# Mutating a minibinder against a Glutamicibacter DUF4262 protein

A phenylalanine on a loop of the target, a DUF4262 domain-containing protein from Glutamicibacter, offered a hydrophobic ring on which successive turns of a binder helix could rest.

Target sequence: MSFEQVRHSMNERIKKYGFTIQYVEAEETSECFAYTIGLTDFGQPEFCVRGMTMEDSGIILNGVATDILHRGDFYAAGHTAAWKGNRILYFARMRGARNYALGVYSRYGSRARVLEIHLMPEGFPAACGGFHPTQN

Starting 68-residue minibinder: NRLREFDDMLDLSDPEIFEEVRESLIRKLRRSKSKDPELLEALKNAKTPEEFGDLHARVLEIIVEDRQ

Computed backbone of the complex, before any changes:
Amino acid sequence: MSFEQVRHSMNERIKKYGFTIQYVEAEETSECFAYTIGLTDFGQPEFCVRGMTMEDSGIILNGVATDILHRGDFYAAGHTAAWKGNRILYFARMRGARNYALGVYSRYGSRARVLEIHLMPEGFPAACGGFHPTQN
Amino acid sequence: NRLREFDDMLDLSDPEIFEEVRESLIRKLRRSKSKDPELLEALKNAKTPEEFGDLHARVLEIIVEDRQ
Repeated sequence: MSFEQVRHSMNERIKKYGFTIQYVEAEETSECFAYTIGLTDFGQPEFCVRGMTMEDSGIILNGVATDILHRGDFYAAGHTAAWKGNRILYFARMRGARNYALGVYSRYGSRARVLEIHLMPEGFPAACGGFHPTQN
Repeated sequence: NRLREFDDMLDLSDPEIFEEVRESLIRKLRRSKSKDPELLEALKNAKTPEEFGDLHARVLEIIVEDRQ
């Protein structure tokens, strides 16, 4: 697919849905990741997940985008959200987001804000060092 | 770059998601500056994702423009 065909497809999906999701496959030296493009048009951050399959990434990112666009939800760094299976999502500032979410920064430049989403383990115990500093 | 598009952005084939998105767009259109009563009626009558997709895009364009 040509560069122009990819850009056209991205623009059509953003127009149709309000956002699109790009998935980047793992390489020998880098993990896979996925991110949204388009939520910035609605005054919202974009979201990125790392180290998950395309299917799992899509479920999380579609769910969060639906919350924002259609349920009136808002997410910022330090927030948590309930997720299925007695799990939670944790939202954090994404360091080095410009090295991951290239399509976001290409489209929006300095308007872009990117949060990383962490899917927390089921039954997250305090003895494991609490990945949840947001509780304080 | 190893980019891949995700085919099912919103799983509109899921009836619960479809109805929720449709109702959300109806609410957004009612709050908009444009109102567009023909678009509102089309949203109320849409029964399939195929009937819906063009209407979805039109409402979202209105919302984005209203934020100007």

All structures here were predicted, and all statements about binding were computed from them rather than measured.

In the starting model, binder helix 3 surrounded that ring, target Phe42, with Leu60, Ile63, Val64 and Arg67. Binder helix 1 lay against target His70 and Arg71. The binder's N-terminal segment paired its backbone with target Tyr23 and Glu25, then continued into a loop that placed Phe6 and Met9 against target Ile21. Each step below mutated the current lead, the best design up to that point.

## Step 1: R2P + H56M

The pair R2P + H56M was predicted to weaken binding. Binder Arg2 had formed backbone hydrogen bonds with target Glu25 and a salt bridge with Glu27, while binder His56, in helix 3, bonded to the backbone of target Lys16. The variant could not be placed reliably, but proline lacks a backbone NH and methionine cannot donate a side-chain hydrogen bond, so either may have contributed.

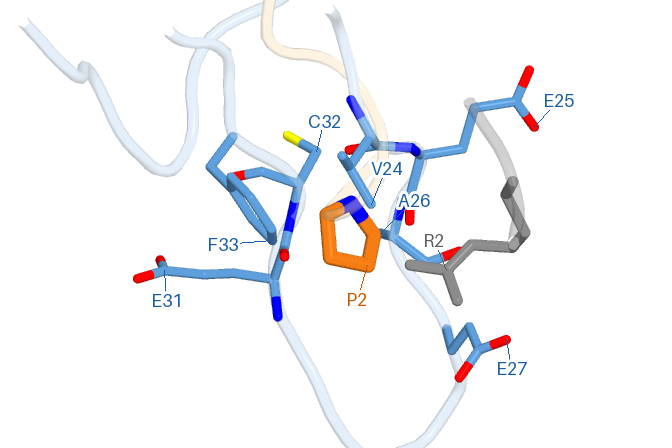
R2P overlaid on the earlier pose near target Glu25 and Glu27, with the old side chain gray, the new one orange and target residues blue. Here and below, any dashes link polar atoms that lie close in one sampled model; the text follows the consensus of the predictions, so the two can differ.

## Step 2: R4Y + A57W

R4Y + A57W was predicted to weaken binding greatly. On the binder strand, Arg4 had lain against target Tyr23 and Met54 and made a salt bridge with Glu25. Ala57, in binder helix 3, only grazed target Lys15 and Lys16. No dependable complex emerged, leaving both the lost charge and the bulk of tryptophan as possible causes.

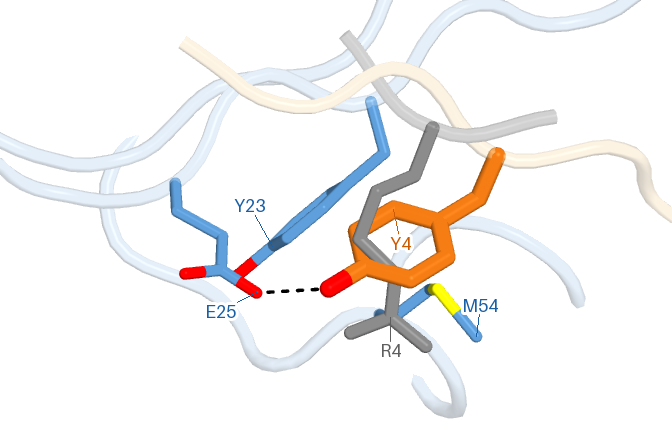
R4Y beside target Tyr23, Glu25 and Met54.

## Step 3: K28M

On its own, K28M was predicted to weaken binding. Lys28, in binder helix 1, had donated a hydrogen bond to the backbone of target Leu69. Methionine has a similar shape but no amino group, which suggests that the polar tip mattered, although the variant's position was uncertain.

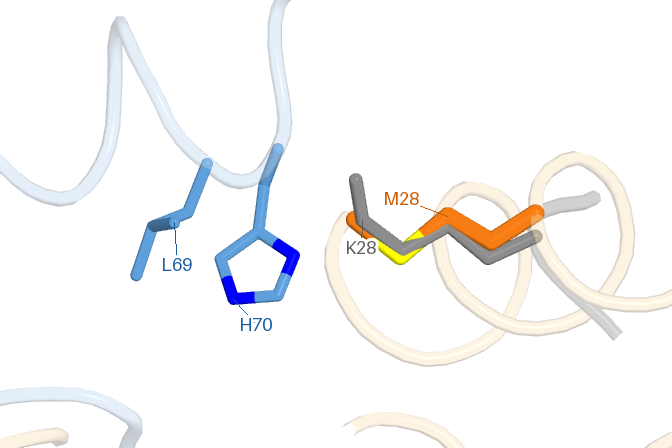
K28M near target Leu69 and His70.

## Step 4: L25Y

Weaker binding was also predicted for L25Y. Leu25, in binder helix 1, had made only glancing contact with target His70. That contact does little to explain the result, and the variant had no trustworthy pose to inspect.

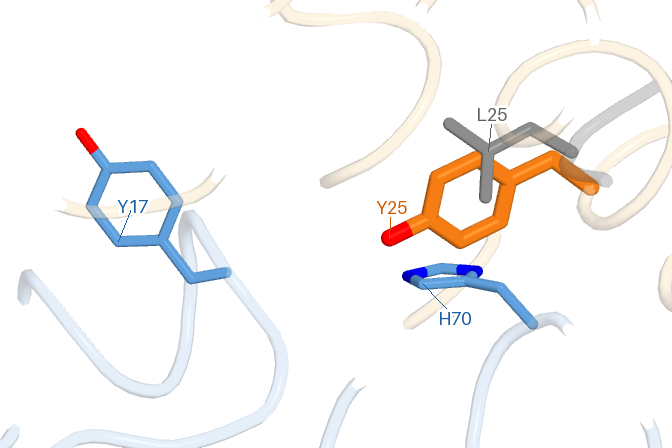
L25Y with target Tyr17 and His70.

## Step 5: E5A + H56M

Together, E5A + H56M were predicted to weaken binding sharply. The mutations removed the binder side chains that had hydrogen-bonded to target Ser9 (Glu5, on the strand) and the Lys16 backbone (His56), and the complex became poorly defined. H56M had now appeared in two unfavorable pairs, but never alone, so its share remained unknown.

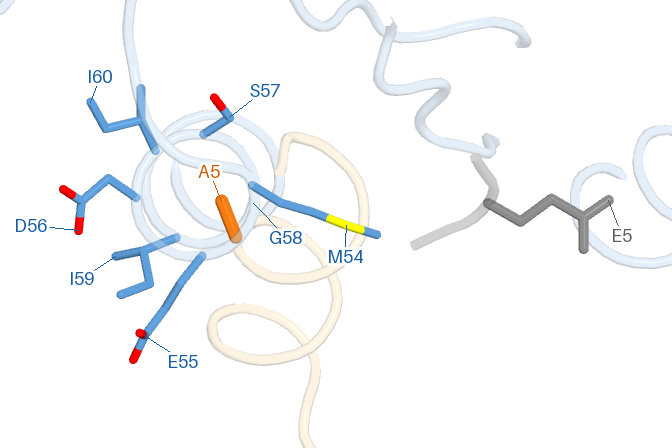
E5A superimposed on the earlier pose, with target Met54 through Ile60.

## Step 6: E5L + F6N

The combination E5L + F6N was predicted to weaken binding. Binder Phe6 had covered a nonpolar patch formed by target Ile21, Met54 and Gly58. Polar asparagine probably suited that surface poorly, and leucine could not reproduce the hydrogen bond from binder Glu5 to target Ser9. The variant's own contacts could not be assigned.

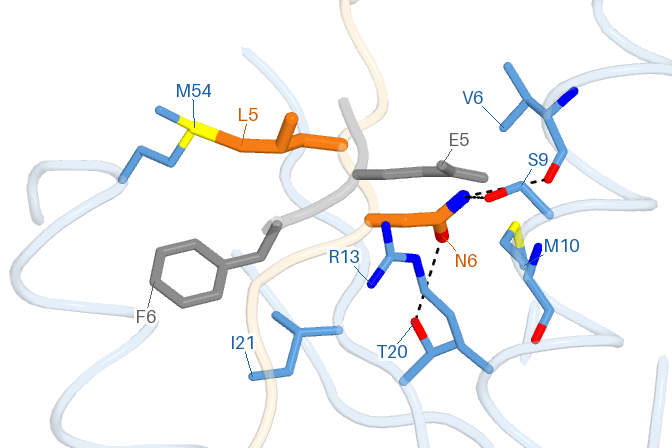
E5L + F6N among target Ser9, Arg13, Ile21 and Met54.

## Step 7: I63V

I63V was predicted to strengthen binding, and the variant replaced the starting design as the current lead. Valine, one carbon smaller than isoleucine, still rested on target Phe42. Elsewhere, binder Leu10 gained contact with target Thr66, and binder His56 now touched and hydrogen-bonded to target His70. The smaller side chain may have let helix 3 settle differently, so that the benefit appeared away from the mutation.

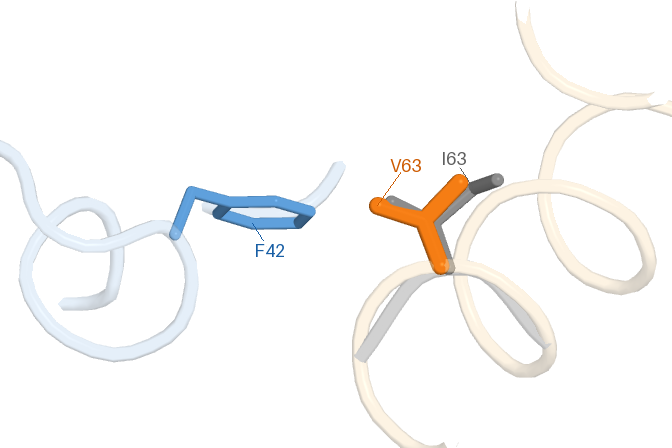
I63V against target Phe42.

## Step 8: R2S + F6S

Introduced into the new lead, R2S + F6S was predicted to weaken binding. Binder Arg2 had stretched along target Val24, Glu25 and Glu27, and binder Phe6 had touched target Ile21, Tyr23, Met54, Ser57 and Gly58. Serine is probably too short and polar to cover either surface, though no reliable pose was available to confirm this.

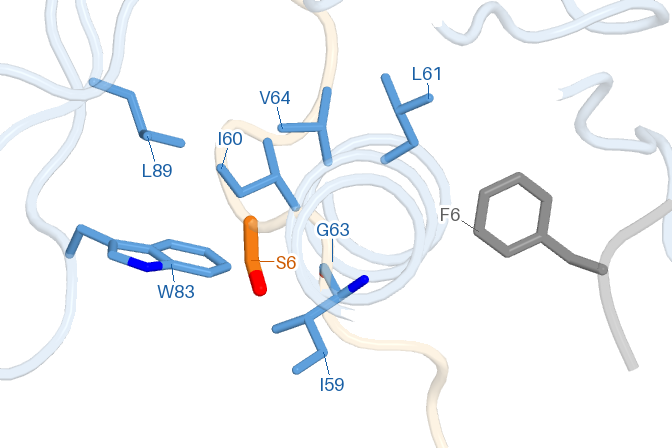
F6S laid onto the earlier pose, with target residues including Ile59, Ile60 and Leu61.

## Step 9: F6E

The single mutation F6E was predicted to weaken binding severely. It put a carboxylate where the binder's ring had met target Ile21, Met54 and Gly58, and the binder no longer had a well-defined placement. Burying a charge without a partner is costly, so this isolated change suggested that the patch needed a nonpolar side chain.

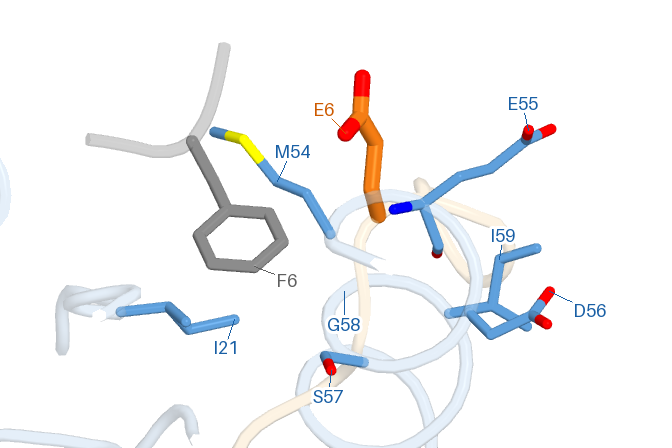
F6E overlaid on the earlier pose near target Ile21, Met54 and Gly58.

## Step 10: L60I + V63A

Much weaker binding was predicted for L60I + V63A. Binder Leu60 had bridged target Tyr17 and Phe42, with binder Val63 also on the Phe42 ring. Isoleucine branches closer to the backbone than leucine, and alanine offers little surface. Either could have spoiled the fit, but the modelled complex was too uncertain to show how.

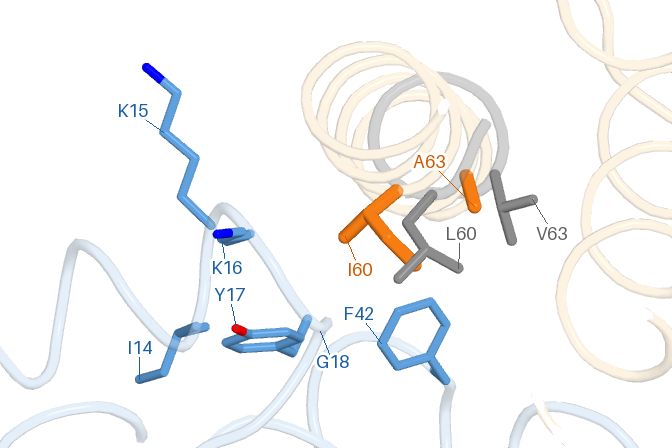
L60I + V63A beside target Tyr17 and Phe42.

## Step 11: A57E + L60G

A57E + L60G was likewise predicted to weaken binding greatly. In the current lead, binder Ala57 sat against target Lys16, and binder Leu60 against target Tyr17 and Phe42. Glycine removes a hydrophobic side chain and tends to destabilize helices, which may have outweighed any attraction between glutamate and the lysine. No convincing pose was found.

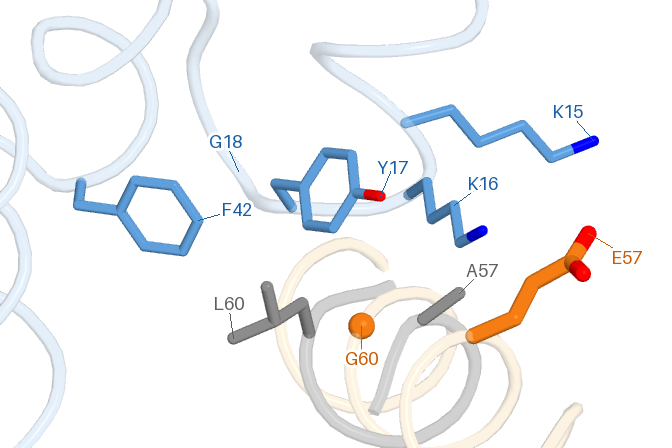
A57E + L60G placed on the earlier pose, with target Lys16, Tyr17 and Phe42.

## Step 12: L25F

L25F was predicted to weaken binding markedly. Binder Leu25 now rested on target His70, whereas the variant had no settled arrangement. Since tyrosine had also been unfavorable here, an aromatic ring may have been too bulky for the space, either at the interface or between the binder's own helices.

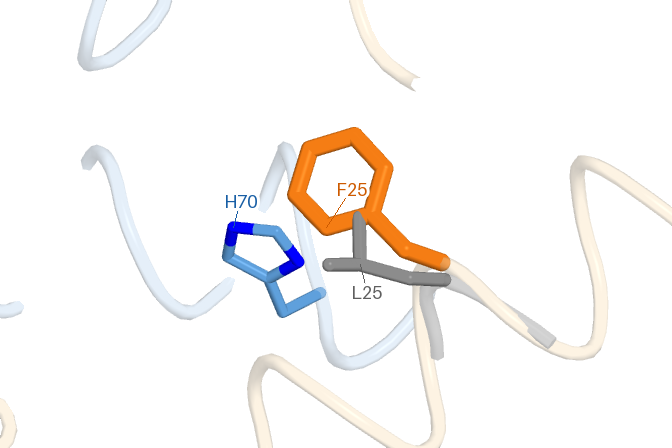
L25F superimposed on the earlier pose beside target His70.

## Step 13: R2F + I17F

R2F + I17F was predicted to strengthen binding greatly, and both mutations joined I63V in the current lead. Binder Phe2 gave up the salt bridge to target Glu27 but kept the backbone pairing and packing with Glu25. In binder helix 1, Ile17 had only brushed target Arg71, whereas Phe17 lay against target Thr66.

The binder loop also adjusted: Leu10 exchanged target Thr66 for Tyr17, Phe6 left target Met54, and Asp8 lost its backbone hydrogen bond to target Asn62. New aromatic packing plausibly outweighed the losses, but neither mutation could be credited separately.

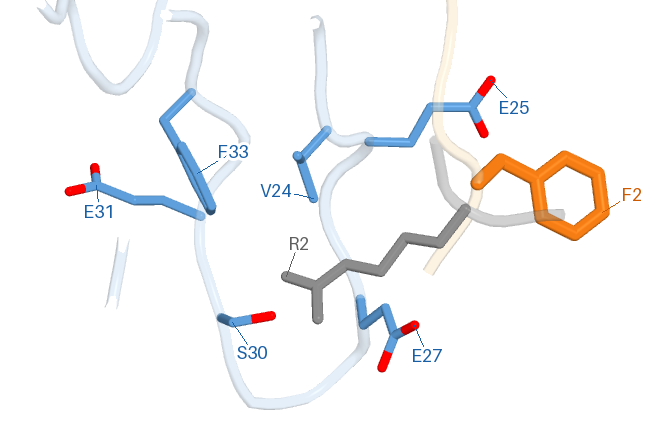
R2F alongside target Val24, Glu25 and Glu27.

## Step 14: R4V + L10F

With R4V + L10F, binding was predicted to weaken substantially. Binder Val4 retained the backbone pairing with target Tyr23 and the contact with Met54, but lost the salt bridge to Glu25. Binder Phe10 reached target Phe19 as well as Tyr17, and binder Phe6 regained target Met54, while binder Asn1 left target Val24. The missing charge pair is a plausible cause, although strain from the larger loop residue cannot be excluded.

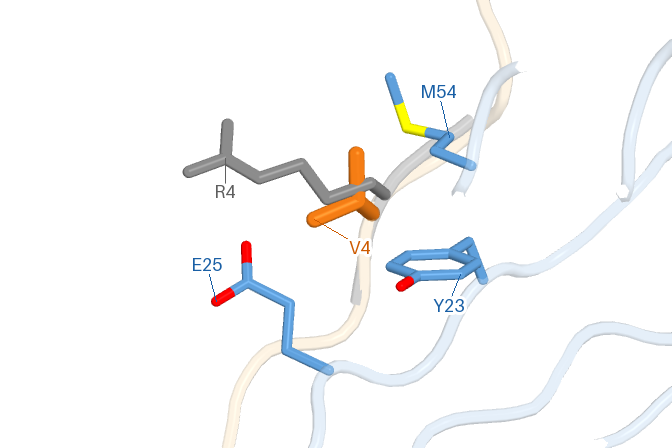
R4V with target Tyr23, Glu25 and Met54.

## Step 15: F6L + L12F

The pair F6L + L12F was predicted to strengthen binding and was carried forward. Binder Leu6 preserved the backbone hydrogen bond to target Arg13 and the packing against Ile21 and Gly58, while adding contact with Met54 and a backbone pairing with Ile21. Farther along the binder loop, Phe12 met target Tyr17, where Leu12 had lacked a steady partner.

Binder Leu3 also gained contact with target Gln22, and binder Glu5 packed against target Ser9 and formed a salt bridge with Arg13. Leucine may have let the chain lie closer while keeping the patch covered, or the new ring may have anchored the loop.

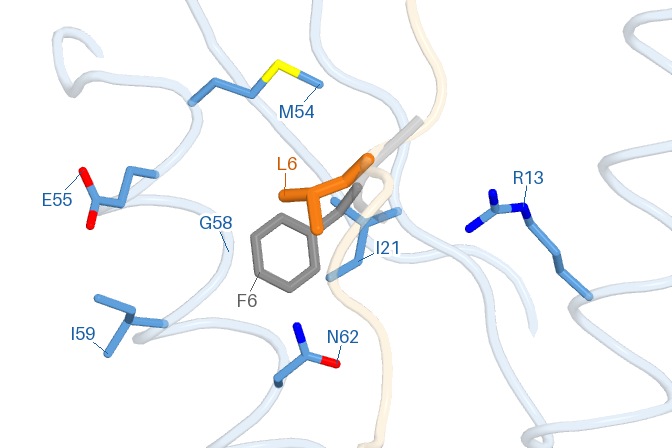
F6L among target Arg13, Ile21, Met54 and Gly58.

## Step 16: L25A + L60I

A large weakening of binding was predicted for L25A + L60I. Binder Ala25 lost leucine's light touch on target His70, while binder Ile60 kept target Phe42 and added Tyr17 and Gly18. In the binder loop, Phe12 gained target Lys16, but Met9 lost target Tyr17 and Phe19, and Asp8 lost the bond to target Asn62 that the lead had recovered. Changes in the helices thus seemed to disturb the loop, despite the added local contacts.

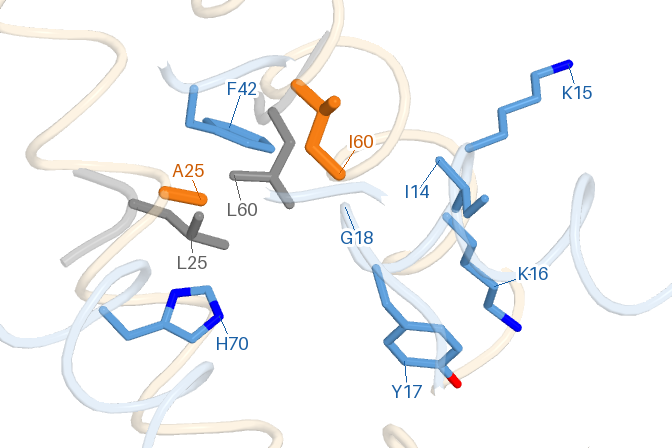
L25A + L60I with target Tyr17, Gly18, Phe42 and His70.

## Step 17: F2Y + V63F

F2Y + V63F was predicted to weaken binding sharply. Binder Tyr2 engaged target Glu25 as Phe2 had, and binder Phe63 remained on target Phe42, so the contacts did not explain the outcome. Crowding at position 63 would fit the earlier preference for valine over isoleucine, but the added hydroxyl at position 2 could also have mattered.

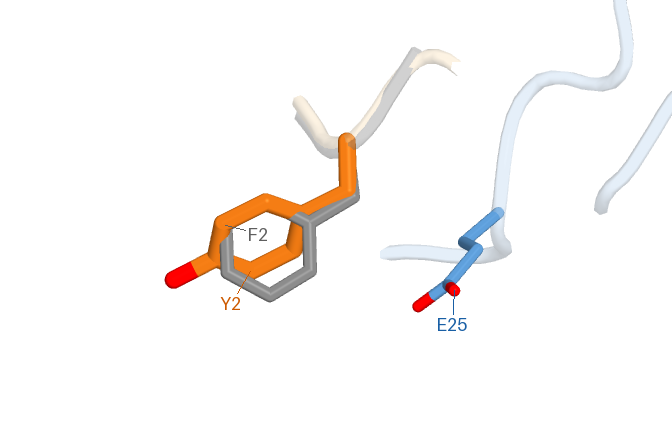
F2Y next to target Glu25.

## Step 18: R4H + L6T

For R4H + L6T, the prediction was far weaker binding. Binder Arg4 had paired its charge with target Glu25, and binder Leu6 had covered target Ile21, Met54 and Gly58. Histidine is shorter than arginine and mostly neutral, while threonine is smaller and more polar than leucine. Both interactions may have suffered, though the variant could not be positioned with confidence.

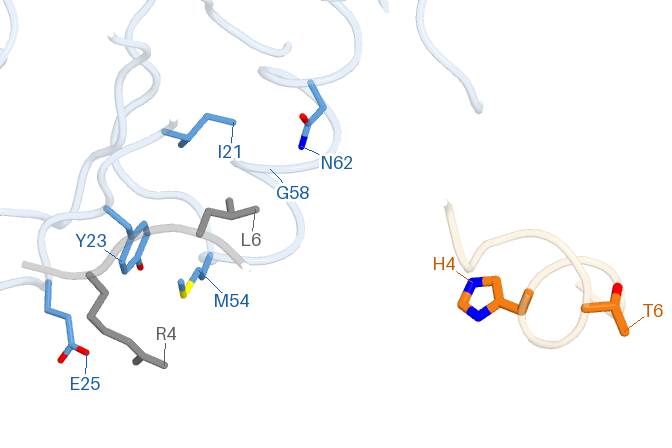
R4H + L6T overlaid on the earlier pose, with target Ile21, Tyr23, Glu25 and Met54.

## Step 19: L6K + E20D

L6K + E20D was predicted to weaken binding greatly. Lysine brought a charge to the binder position facing target Ile21 and Met54. In binder helix 1, aspartate shortened the side chain with which Glu20 had formed a salt bridge to target Arg71. Without a credible pose, both explanations remained inferences.

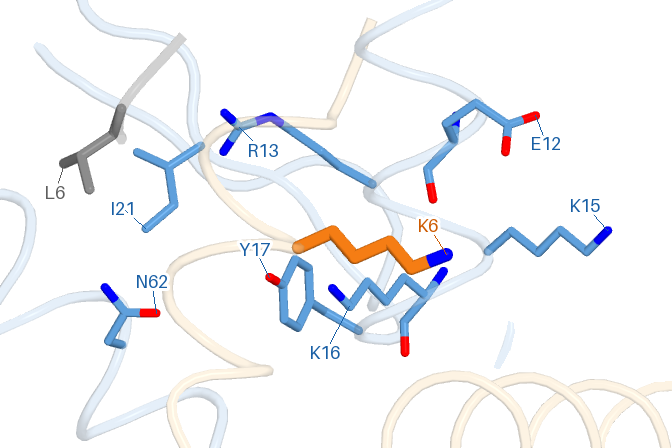
L6K laid onto the earlier pose near target Arg13, Tyr17, Ile21 and Asn62.

## The design with R2F + F6L + L12F + I17F + I63V

The best design was the lead from step 15, which also carried the mutations of steps 7 and 13. It was predicted to bind far more strongly than the starting design, and its interface was modelled with confidence.

Final sequence: NFLRELDDMLDFSDPEFFEEVRESLIRKLRRSKSKDPELLEALKNAKTPEEFGDLHARVLEIVVEDRQ

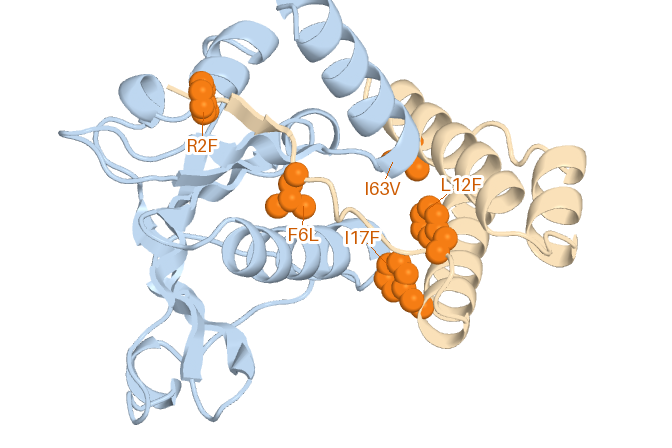
The whole final complex, with the target pale blue, the binder pale orange and the side chains that differ from the start as orange spheres.

## What this target wants from a binder

The predictions favored an extended binder segment whose positions 2, 4 and 6 paired with the backbone of target Glu25, Tyr23 and Ile21. Position 6 called for a hydrophobic side chain over target Ile21, Met54 and Gly58, with leucine in the best design. Every variant with a polar or charged residue there fared worse, though only glutamate was tested alone. Every lead retained binder Arg4 and Glu5, which in the final model formed salt bridges with target Glu25 and Arg13.

Around target Phe42, the models preferred medium-sized aliphatic residues on the binder: Leu60 and Val63, beside the unchanged Val64. Pairs that put isoleucine or glycine at position 60, or alanine or phenylalanine at 63, were strongly disfavored.

Aromatic rings suited particular places. The favored pairs placed binder Phe2 on target Glu25, Phe12 on target Tyr17 and Phe17 on target Thr66, whereas either ring tried at binder position 25, near target His70, was predicted to weaken binding. The predictions also favored keeping binder Lys28 for its hydrogen bond to target Leu69 and, on the less direct evidence of paired mutations, binder His56 against target Lys16 and His70, and binder Glu20 against target Arg71.